The target is a YkoF-type putative thiamin/hydroxymethyl pyrimidine-binding protein from Moorellaceae: MMLACQLSLYPLGTAAYTPVIKEAVAALEQSGVEVEVNAMSTIIRGEEEAIWRAARQLFRVAADRGEAVLIMTVSNRCGCKVATG

The starting binder is an antibody Fv: VH: QVQLVQSGGGVVQPRRSLRLSCAASGFTFSKSNMHWVRQAPGKGLEWVAVILRVLGSEYYADSVKGRFTVSRDNSKNTLYLQMNSLRAEDTSVYYCARTNYIINTETGKAELSATWGQGTLVTVSS VL: QPVLTQPPSASGSPGQRVTISCSGSSSNIGAFGVNWYQQLPGTAPKLLIYSDNKRPSGVPDRFSGSKSGTSASLAISGLQSEDEAVYYCAAGHLDLSKFSVFGGGTKLTVL

In silico complex, binder last:
Amino acid sequence: MMLACQLSLYPLGTAAYTPVIKEAVAALEQSGVEVEVNAMSTIIRGEEEAIWRAARQLFRVAADRGEAVLIMTVSNRCGCKVATG
Amino acid sequence: QVQLVQSGGGVVQPRRSLRLSCAASGFTFSKSNMHWVRQAPGKGLEWVAVILRVLGSEYYADSVKGRFTVSRDNSKNTLYLQMNSLRAEDTSVYYCARTNYIINTETGKAELSATWGQGTLVTVSS
Amino acid sequence: QPVLTQPPSASGSPGQRVTISCSGSSSNIGAFGVNWYQQLPGTAPKLLIYSDNKRPSGVPDRFSGSKSGTSASLAISGLQSEDEAVYYCAAGHLDLSKFSVFGGGTKLTVL
């Protein structure tokens, strides 16, 4: 089952925010999902198990550095396949 | 077609510098993660550097950190590796490579797009 | 030294099944998908398997991959003479100074 997932990651505390985000995104890029980053959010698309593993790994990178919040919006309406025209 | 065409190799003396180029076509270069991977003669593959499309992040293997710089020029669709303070152990074939997970809109599946350049030999000898 | 461990060589006769192992750690194979590359003599590597067990378009289904814990395996069934090559496993890495790690390569000989 193909999923689309919007991710927003919020490291908490006084730790440097940008290095944590950079590391988390670097891990995400290796997680077997399509990654789309824009000014408002990060969207990932992929097979269900790859999406859950990618999100778990993303959060773990941040959590190993301190407290964090991850907000996920998950849909099975992936938009991954172009309708035949 | 997706292509990576490399140039800039050659024979150089130790402690000198060299810049490798990797010209891209057939894909959106600015949205791609680009790597340098090298292979010493008769040896295996060794990752050297990456420049990510996101945040412009650059990462380097410890063996080259501080001496090599990866960069990209999106207006020219070209990846570069600036190699300074070259050592004999840097002698290798250098490959540029693109890796991204992309949804194939015909199948609806996530696929790894992995493309390698033809390789450029760098020989460091005195 | 390569971060991932592969046997340096493997062999088989035409039609046989050969497996190539790849051993890593929780920081690489345990955290990220495993890719396999085929390198024919004098050529650039070619992607053979990605995300542990997936084949790119154009790769025959006699090539298959698997992963268990921190180890991975490439299997080649119906071995053919053109399969003679060096095979590398690769994975991501949690340490960004390593980012992408490779095995030492396995030279496959078809007898």
């Amino acid at each position: 089952m193909m999923l689309a997932c919007q991710l927003s990651l919020y490291p908490l505390g006084t730790a440097a925010y940008t290095p944590v985000i950079k590391e988390a995104v670097a891990a995400l890029e290796q997680s077997g999902v399509e990654v789309e980053v824009n000014a408002m959010s990060t969207i990932i698309r992929g097979e269900e198990e790859a999406i859950w593993r990618a999100a778990r790994q993303l959060f773990r990178v941040a959590a190993d550095r301190g407290e964090a919040v991850l907000i996920m919006t998950v849909s099975n309406r992936c938009g991954c396949k172009v309708a035949t025209g | 077609q997706v292509q990576l065409v490399q140039s800039g190799g050659g024979v150089v003396q130790p402690r000198r510098s060299l810049r490798l180029s990797c010209a891209a076509s057939g894909f959106t270069f600015s949205k791609s993660n680009m790597h340098w991977v090298r292979q010493a003669p008769g040896k295996g593959l060794e990752w050297v550097a990456v420049i990510l499309r996101v945040l412009g992040s650059e990462y380097y293997a410890d063996s080259v950190k501080g001496r090599f710089t990866v960069s990209r020029d999106n207006s020219k669709n070209t990846l570069y590796l600036q190699m300074n303070s070259l050592r004999a152990e840097d002698t290798s074939v250098y490959y540029c490579a693109r890796t991204n997970y992309i949804i194939n809109t015909e199948t609806g599946k996530a696929e790894l797009s992995a493309t390698w350049g033809q390789g450029t030999l760098v020989t460091v000898s005195s | 030294q390569p971060v991932l461990t592969q046997p340096p060589s493997a062999s088989g006769s035409p039609g046989q099944r050969v497996t190539i192992s790849c051993s890593g750690s929780s920081s690489n194979i345990g955290a990220f998908g495993v890719n396999w590359y085929q390198q024919l003599p004098g050529t650039a590597p070619k992607l053979l398997i990605y995300s542990d067990n997936k084949r790119p378009s154009g790769v025959p289904d006699r090539f298959s991959g698997s992963k268990s814990g921190t180890s991975a395996s490439l299997a080649i069934s119906g071995l053919q003479s053109e399969d003679e090559a060096v095979y590398y496993c690769a994975a991501g890495h949690l340490d960004l100074s390593k980012f992408s790690v490779f095995g030492g390569g396995t030279k496959l000989t078809v007898l």

The site centers on a target helix bearing K22, A26, E29 and Q30, the S31–V33 loop and the strand from E34 to V37, with R45, E47, Q57 and C80–V82 also within reach. Numbering runs sequentially along each chain. Antibody residues are marked heavy-chain or light-chain, and all others belong to the target. Every structure and change in binding here is a computational prediction, unconfirmed by measurement.

Q: Is light-chain G33I predicted to help or hurt binding?

A: It helps, and this variant becomes the current lead. The CDR-L1 glycine makes no steady target contact, whereas isoleucine rests against S31. Its branched nonpolar side chain probably fills unused space beside the target loop.

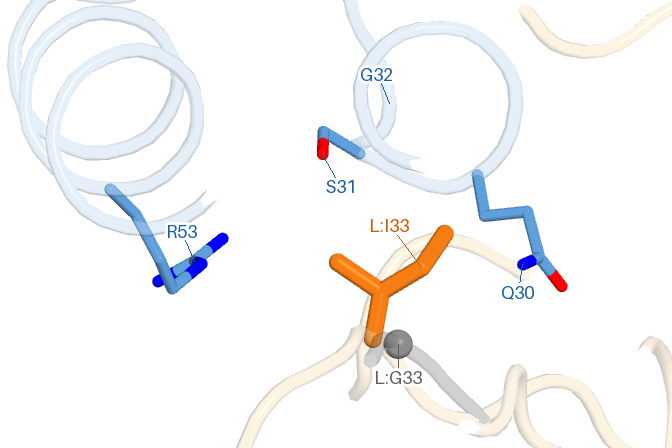
Light-chain G33I beside target Q30, S31, G32 and R53, with the old side chain gray, the new one orange and target residues blue. Dashes in these pictures mark polar contacts in a single prediction; the text follows the consensus of the predictions, so the two can differ.

Q: If we introduce heavy-chain G108S and A110M with light-chain L96V, should we expect improvement?

A: No, expect no meaningful change, so the lead stands. Heavy-chain S108 stays marginal, heavy-chain M110 reaches V33 and E34, and the shorter light-chain V96 keeps E23 but loses A26. These gains and losses, with others elsewhere, may cancel.

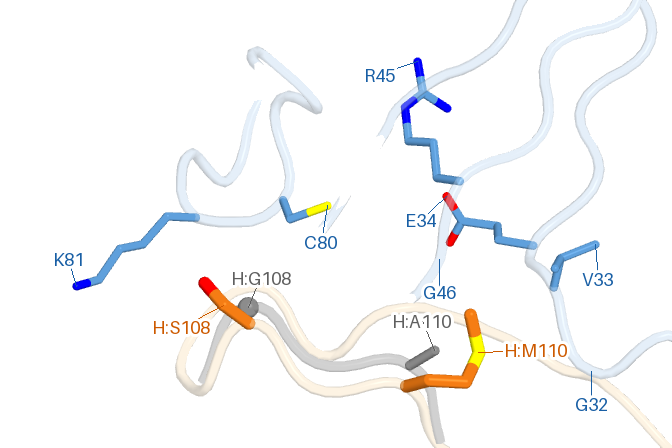
Heavy-chain A110M and G108S near target V33, E34, C80 and K81.

Q: Is the heavy-chain T105S variant predicted to bind more or less avidly than the current lead?

A: About equally, and it is not kept. Serine, like threonine, lies against V82 and forms a backbone-to-backbone hydrogen bond with it. Threonine's extra methyl group appears dispensable.

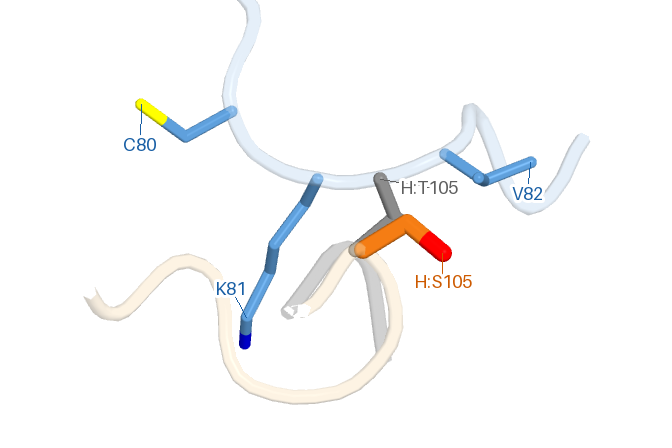
Heavy-chain T105S beside target C80, K81 and V82.

Q: Claim: heavy-chain T105I with light-chain A31I and S100G makes a better binder. Agree or disagree?

A: Disagree; it is predicted to bind worse. Heavy-chain I105 still touches V82, and light-chain I31 touches Q57, but both positions lose their backbone hydrogen bonds to those residues. Light-chain G100 gives up a faint contact with Q30. Nonpolar bulk may be a poor trade for those bonds.

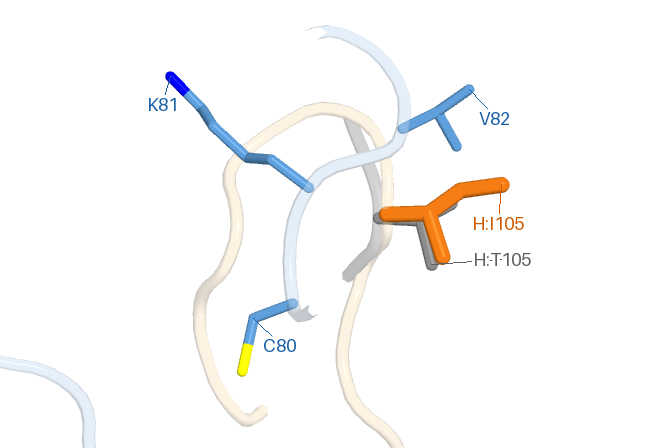
Heavy-chain T105I beside target C80, K81 and V82.

Q: Does heavy-chain Y101R with light-chain I33M and F99P reduce the predicted hold on the target?

A: Yes, greatly, and no reliable bound pose emerges. In the lead, these positions cover G32 and V33, S31, and Q30, respectively. Removing two aromatic rings may undermine the grip on this stretch, but no single substitution can be blamed.

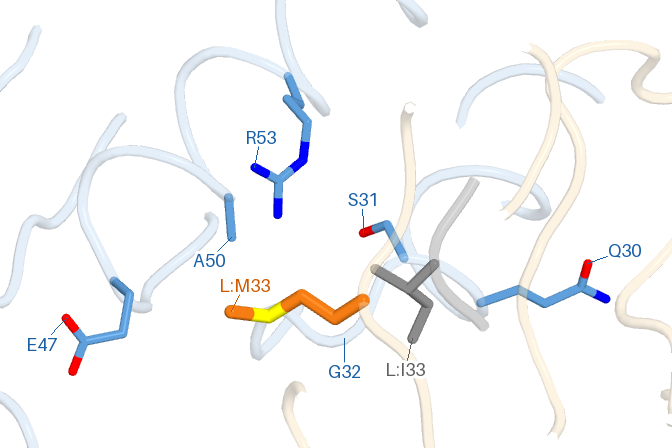
Light-chain I33M near target Q30, S31, G32 and R53.

Q: Do heavy-chain N33K, Y101T and I103Q help or hurt predicted binding?

A: They hurt badly, leaving the binder's placement uncertain. The original asparagine hydrogen-bonds to E29, the tyrosine covers G32 and V33, and the isoleucine lies against E34, R45 and C80. Lysine might seem suited to E29, but any benefit is hidden in a variant that also replaces two largely nonpolar contact residues.

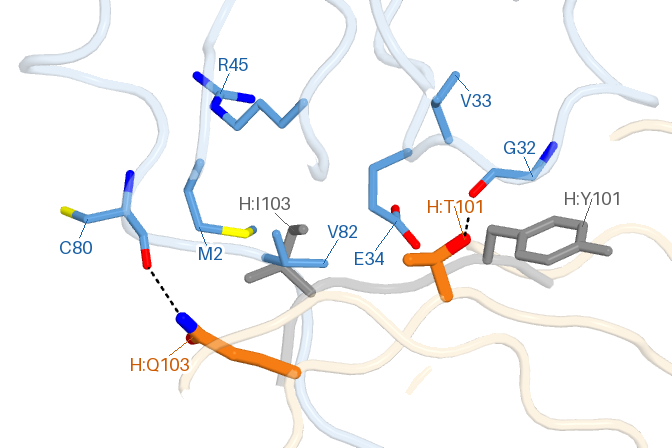
Heavy-chain Y101T and I103Q near target G32, V33, E34, R45 and C80.

Q: Should we expect improvement from heavy-chain A110S with light-chain A31R and F99M?

A: No, expect a decline. Heavy-chain S110 gains a hydrogen bond to the G32 backbone, and light-chain M99 touches A26 as well as Q30. Light-chain R31 keeps the backbone bond to Q57 but brings its positive charge close to R60. That repulsion may outweigh the added contacts.

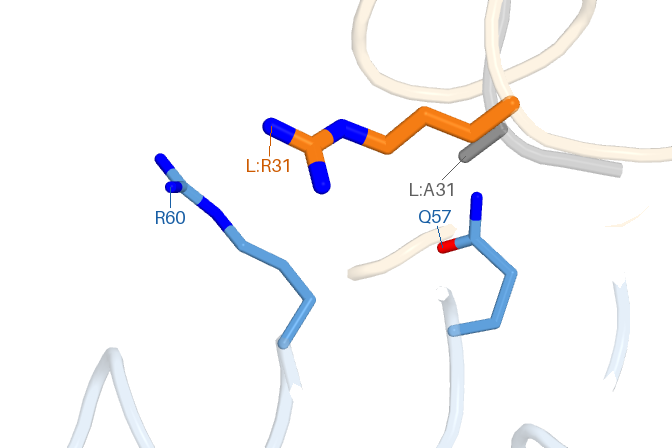
Light-chain A31R beside target Q57 and R60.

Q: Is a variant with heavy-chain I102N and T107W plus light-chain G92Q predicted to bind more or less avidly?

A: Far less avidly, with no trustworthy pose. The original residues only graze E34, K81 and Q30, respectively, so their contacts do not explain the drop. The larger tryptophan or glutamine might crowd the interface or reshape a loop.

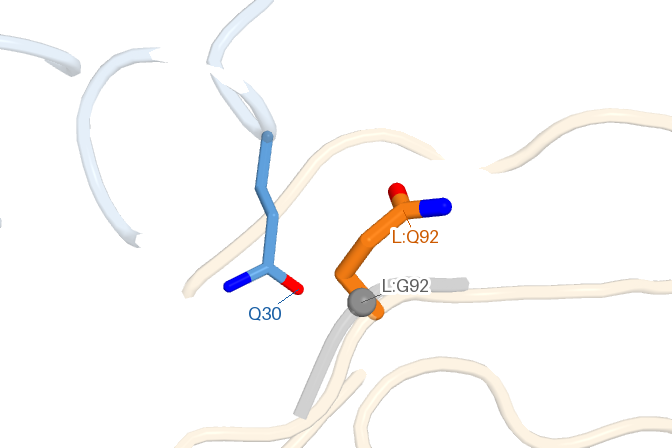
Light-chain G92Q beside target Q30.

Q: Claim: the heavy-chain A114N variant binds better than the current lead. Agree or disagree?

A: Disagree; predicted binding is about equal, and the lead is unchanged. Neither alanine nor asparagine makes steady target contact from this part of CDR-H3, so the new amide seems to have little to offer.

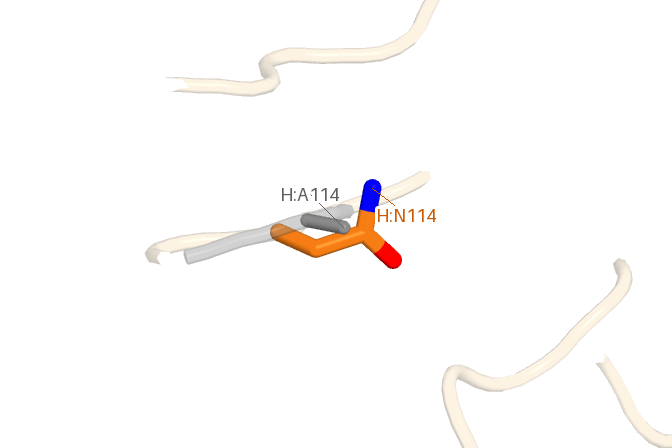
Heavy-chain A114N, with no target residue close enough to draw.

Q: Do heavy-chain L52Q and G108S with light-chain F99L loosen the predicted hold?

A: Yes, the hold is reduced. Heavy-chain Q52 still meets A26, light-chain L99 still meets Q30, and heavy-chain S108 now rests on K81. However, light-chain L96 loses A26. A polar glutamine may also suit that alanine's methyl group less well than leucine does.

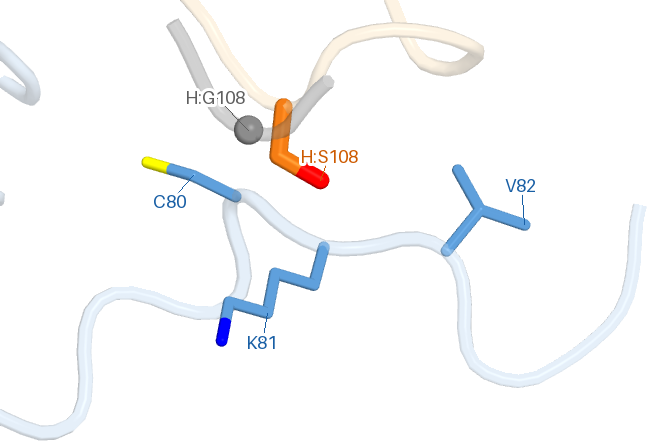
Heavy-chain G108S beside target C80, K81 and V82.

Q: Are heavy-chain Y101W and A110L with light-chain I33G predicted to help or hurt?

A: They hurt. Heavy-chain W101 preserves the contacts with G32 and V33, and heavy-chain L110 gains V33 and E34. Light-chain G33, though, gives up S31. Since isoleucine there helps on its own, the reversal probably contributes.

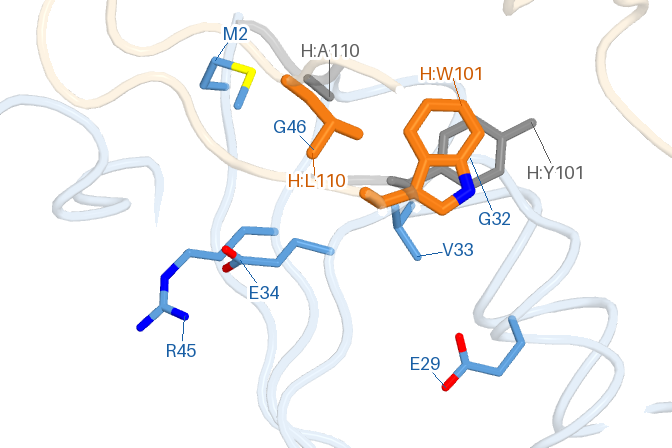
Heavy-chain Y101W and A110L near target G32, V33, E34 and R45.

Q: If we introduce heavy-chain R53F, should we expect the binder to improve?

A: No, expect a decline. This CDR-H2 arginine forms a salt bridge with E29 and a hydrogen bond to the V35 backbone. Phenylalanine can make neither and merely brushes both residues, which suggests that the position needs charge and hydrogen-bond donors more than bulk.

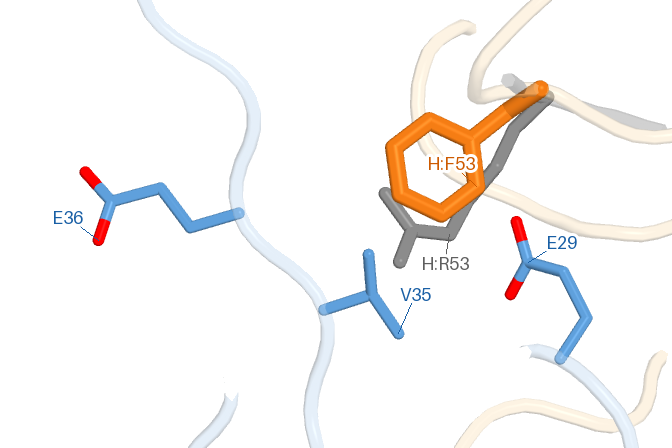
Heavy-chain R53F beside target E29, V35 and E36.

Q: Is the variant with light-chain I33G, H93D and L96A predicted to bind more or less avidly?

A: Much less avidly, and no dependable pose is found. Glycine removes the side chain that meets S31, alanine shortens the one that meets E23 and A26, and aspartate adds charge at a position that skims Q30. Losing two nonpolar contacts together is a plausible cause.

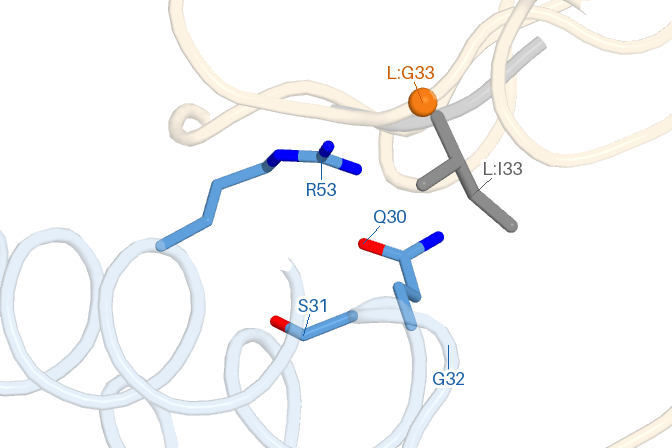
Light-chain I33G near target Q30, S31, G32 and R53.

Q: Claim: heavy-chain L55Y, I102G and T105S together make a better binder. Agree or disagree?

A: Agree, it is predicted to bind better and becomes the current lead. Heavy-chain Y55 spans K22 and V25, where leucine meets only K22. Heavy-chain G102 stays marginal at E34, and heavy-chain S105 keeps its bond to V82. Because the serine alone changes little, the gain may come from tyrosine's broader ring or glycine's flexibility.

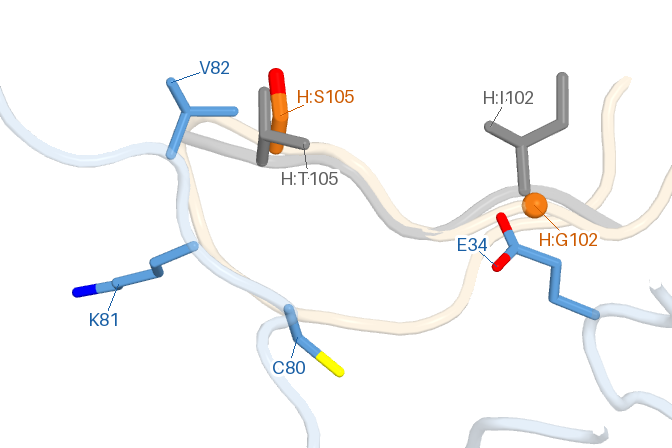
Heavy-chain T105S and I102G near target E34, C80, K81 and V82.

Q: Do heavy-chain L52W, Y59I and N104S reduce the predicted hold?

A: Yes, sharply. Heavy-chain W52 reaches E29 as well as A26, but heavy-chain I59 largely lets go of A26, and heavy-chain S104 loses a faint contact with C80. Elsewhere, heavy-chain Y55 leaves K22 and V25, and the backbone bond to V82 breaks. The substitutions seem to unsettle both CDR-H2 and CDR-H3.

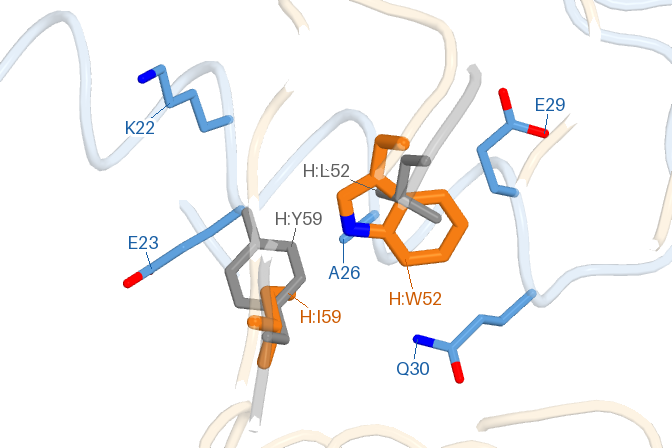
Heavy-chain L52W and Y59I near target K22, A26 and E29.

Q: Do heavy-chain A110V with light-chain H93N and L94K help or hurt predicted binding?

A: They help, giving a new lead. Heavy-chain V110 skims more of the surface around V33 and E34, and light-chain N93 gains a backbone hydrogen bond to Q30. Light-chain position 94 shifts from grazing Q57 and R60 to grazing D64, whose negative charge may suit lysine. The credit cannot be divided among them.

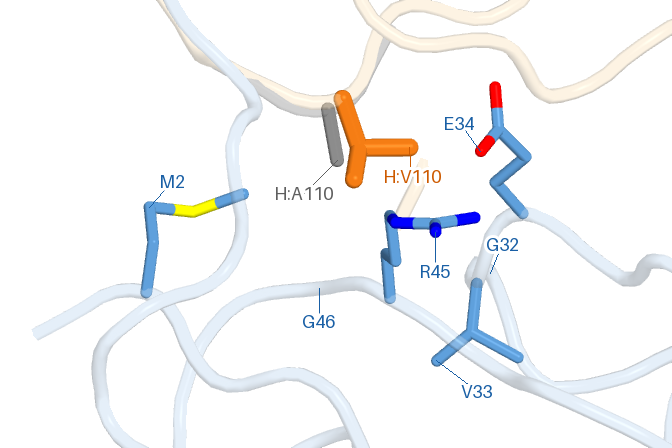
Heavy-chain A110V near target M2, G32, V33, E34, R45 and G46.

This lead is the best design overall, predicted with a confident interface to bind far better than the start. It carries heavy-chain L55Y, I102G, T105S and A110V, and light-chain G33I, H93N and L94K: VH: QVQLVQSGGGVVQPRRSLRLSCAASGFTFSKSNMHWVRQAPGKGLEWVAVILRVYGSEYYADSVKGRFTVSRDNSKNTLYLQMNSLRAEDTSVYYCARTNYGINSETGKVELSATWGQGTLVTVSS VL: QPVLTQPPSASGSPGQRVTISCSGSSSNIGAFIVNWYQQLPGTAPKLLIYSDNKRPSGVPDRFSGSKSGTSASLAISGLQSEDEAVYYCAAGNKDLSKFSVFGGGTKLTVL

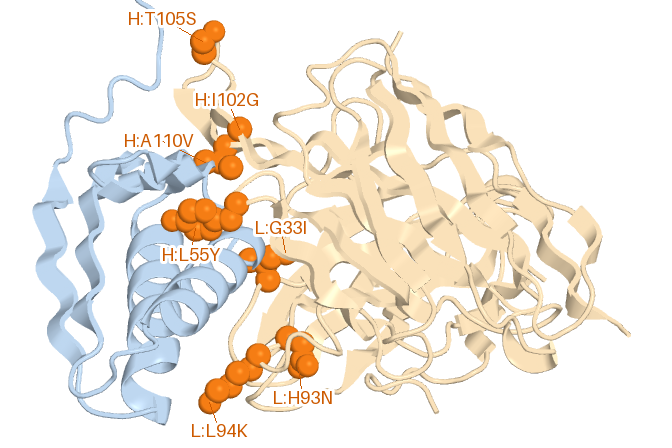
The final complex, with the target pale blue, the binder pale orange and side chains that differ from the start as orange spheres.

The predictions favor nonpolar and aromatic cover along the target's helix: heavy-chain L52, V54, Y55 and Y59 over K22, V25 and A26, and light-chain F32, L96 and F99 from E23 to Q30. At the adjoining loop and strand, they favor light-chain I33, heavy-chain Y101 and heavy-chain I103. Polar anchors complete the interface: heavy-chain R53 and N33 at E29, light-chain K54 at E47, and a small serine or threonine at heavy-chain 105, whose backbone bonds to V82.

The best-isolated lessons are to fill light-chain position 33 and keep arginine at heavy-chain 53. Combined variants argue more tentatively against positive charge near R60, added bulk at heavy-chain 52 or 105, and removing several nonpolar contacts at once.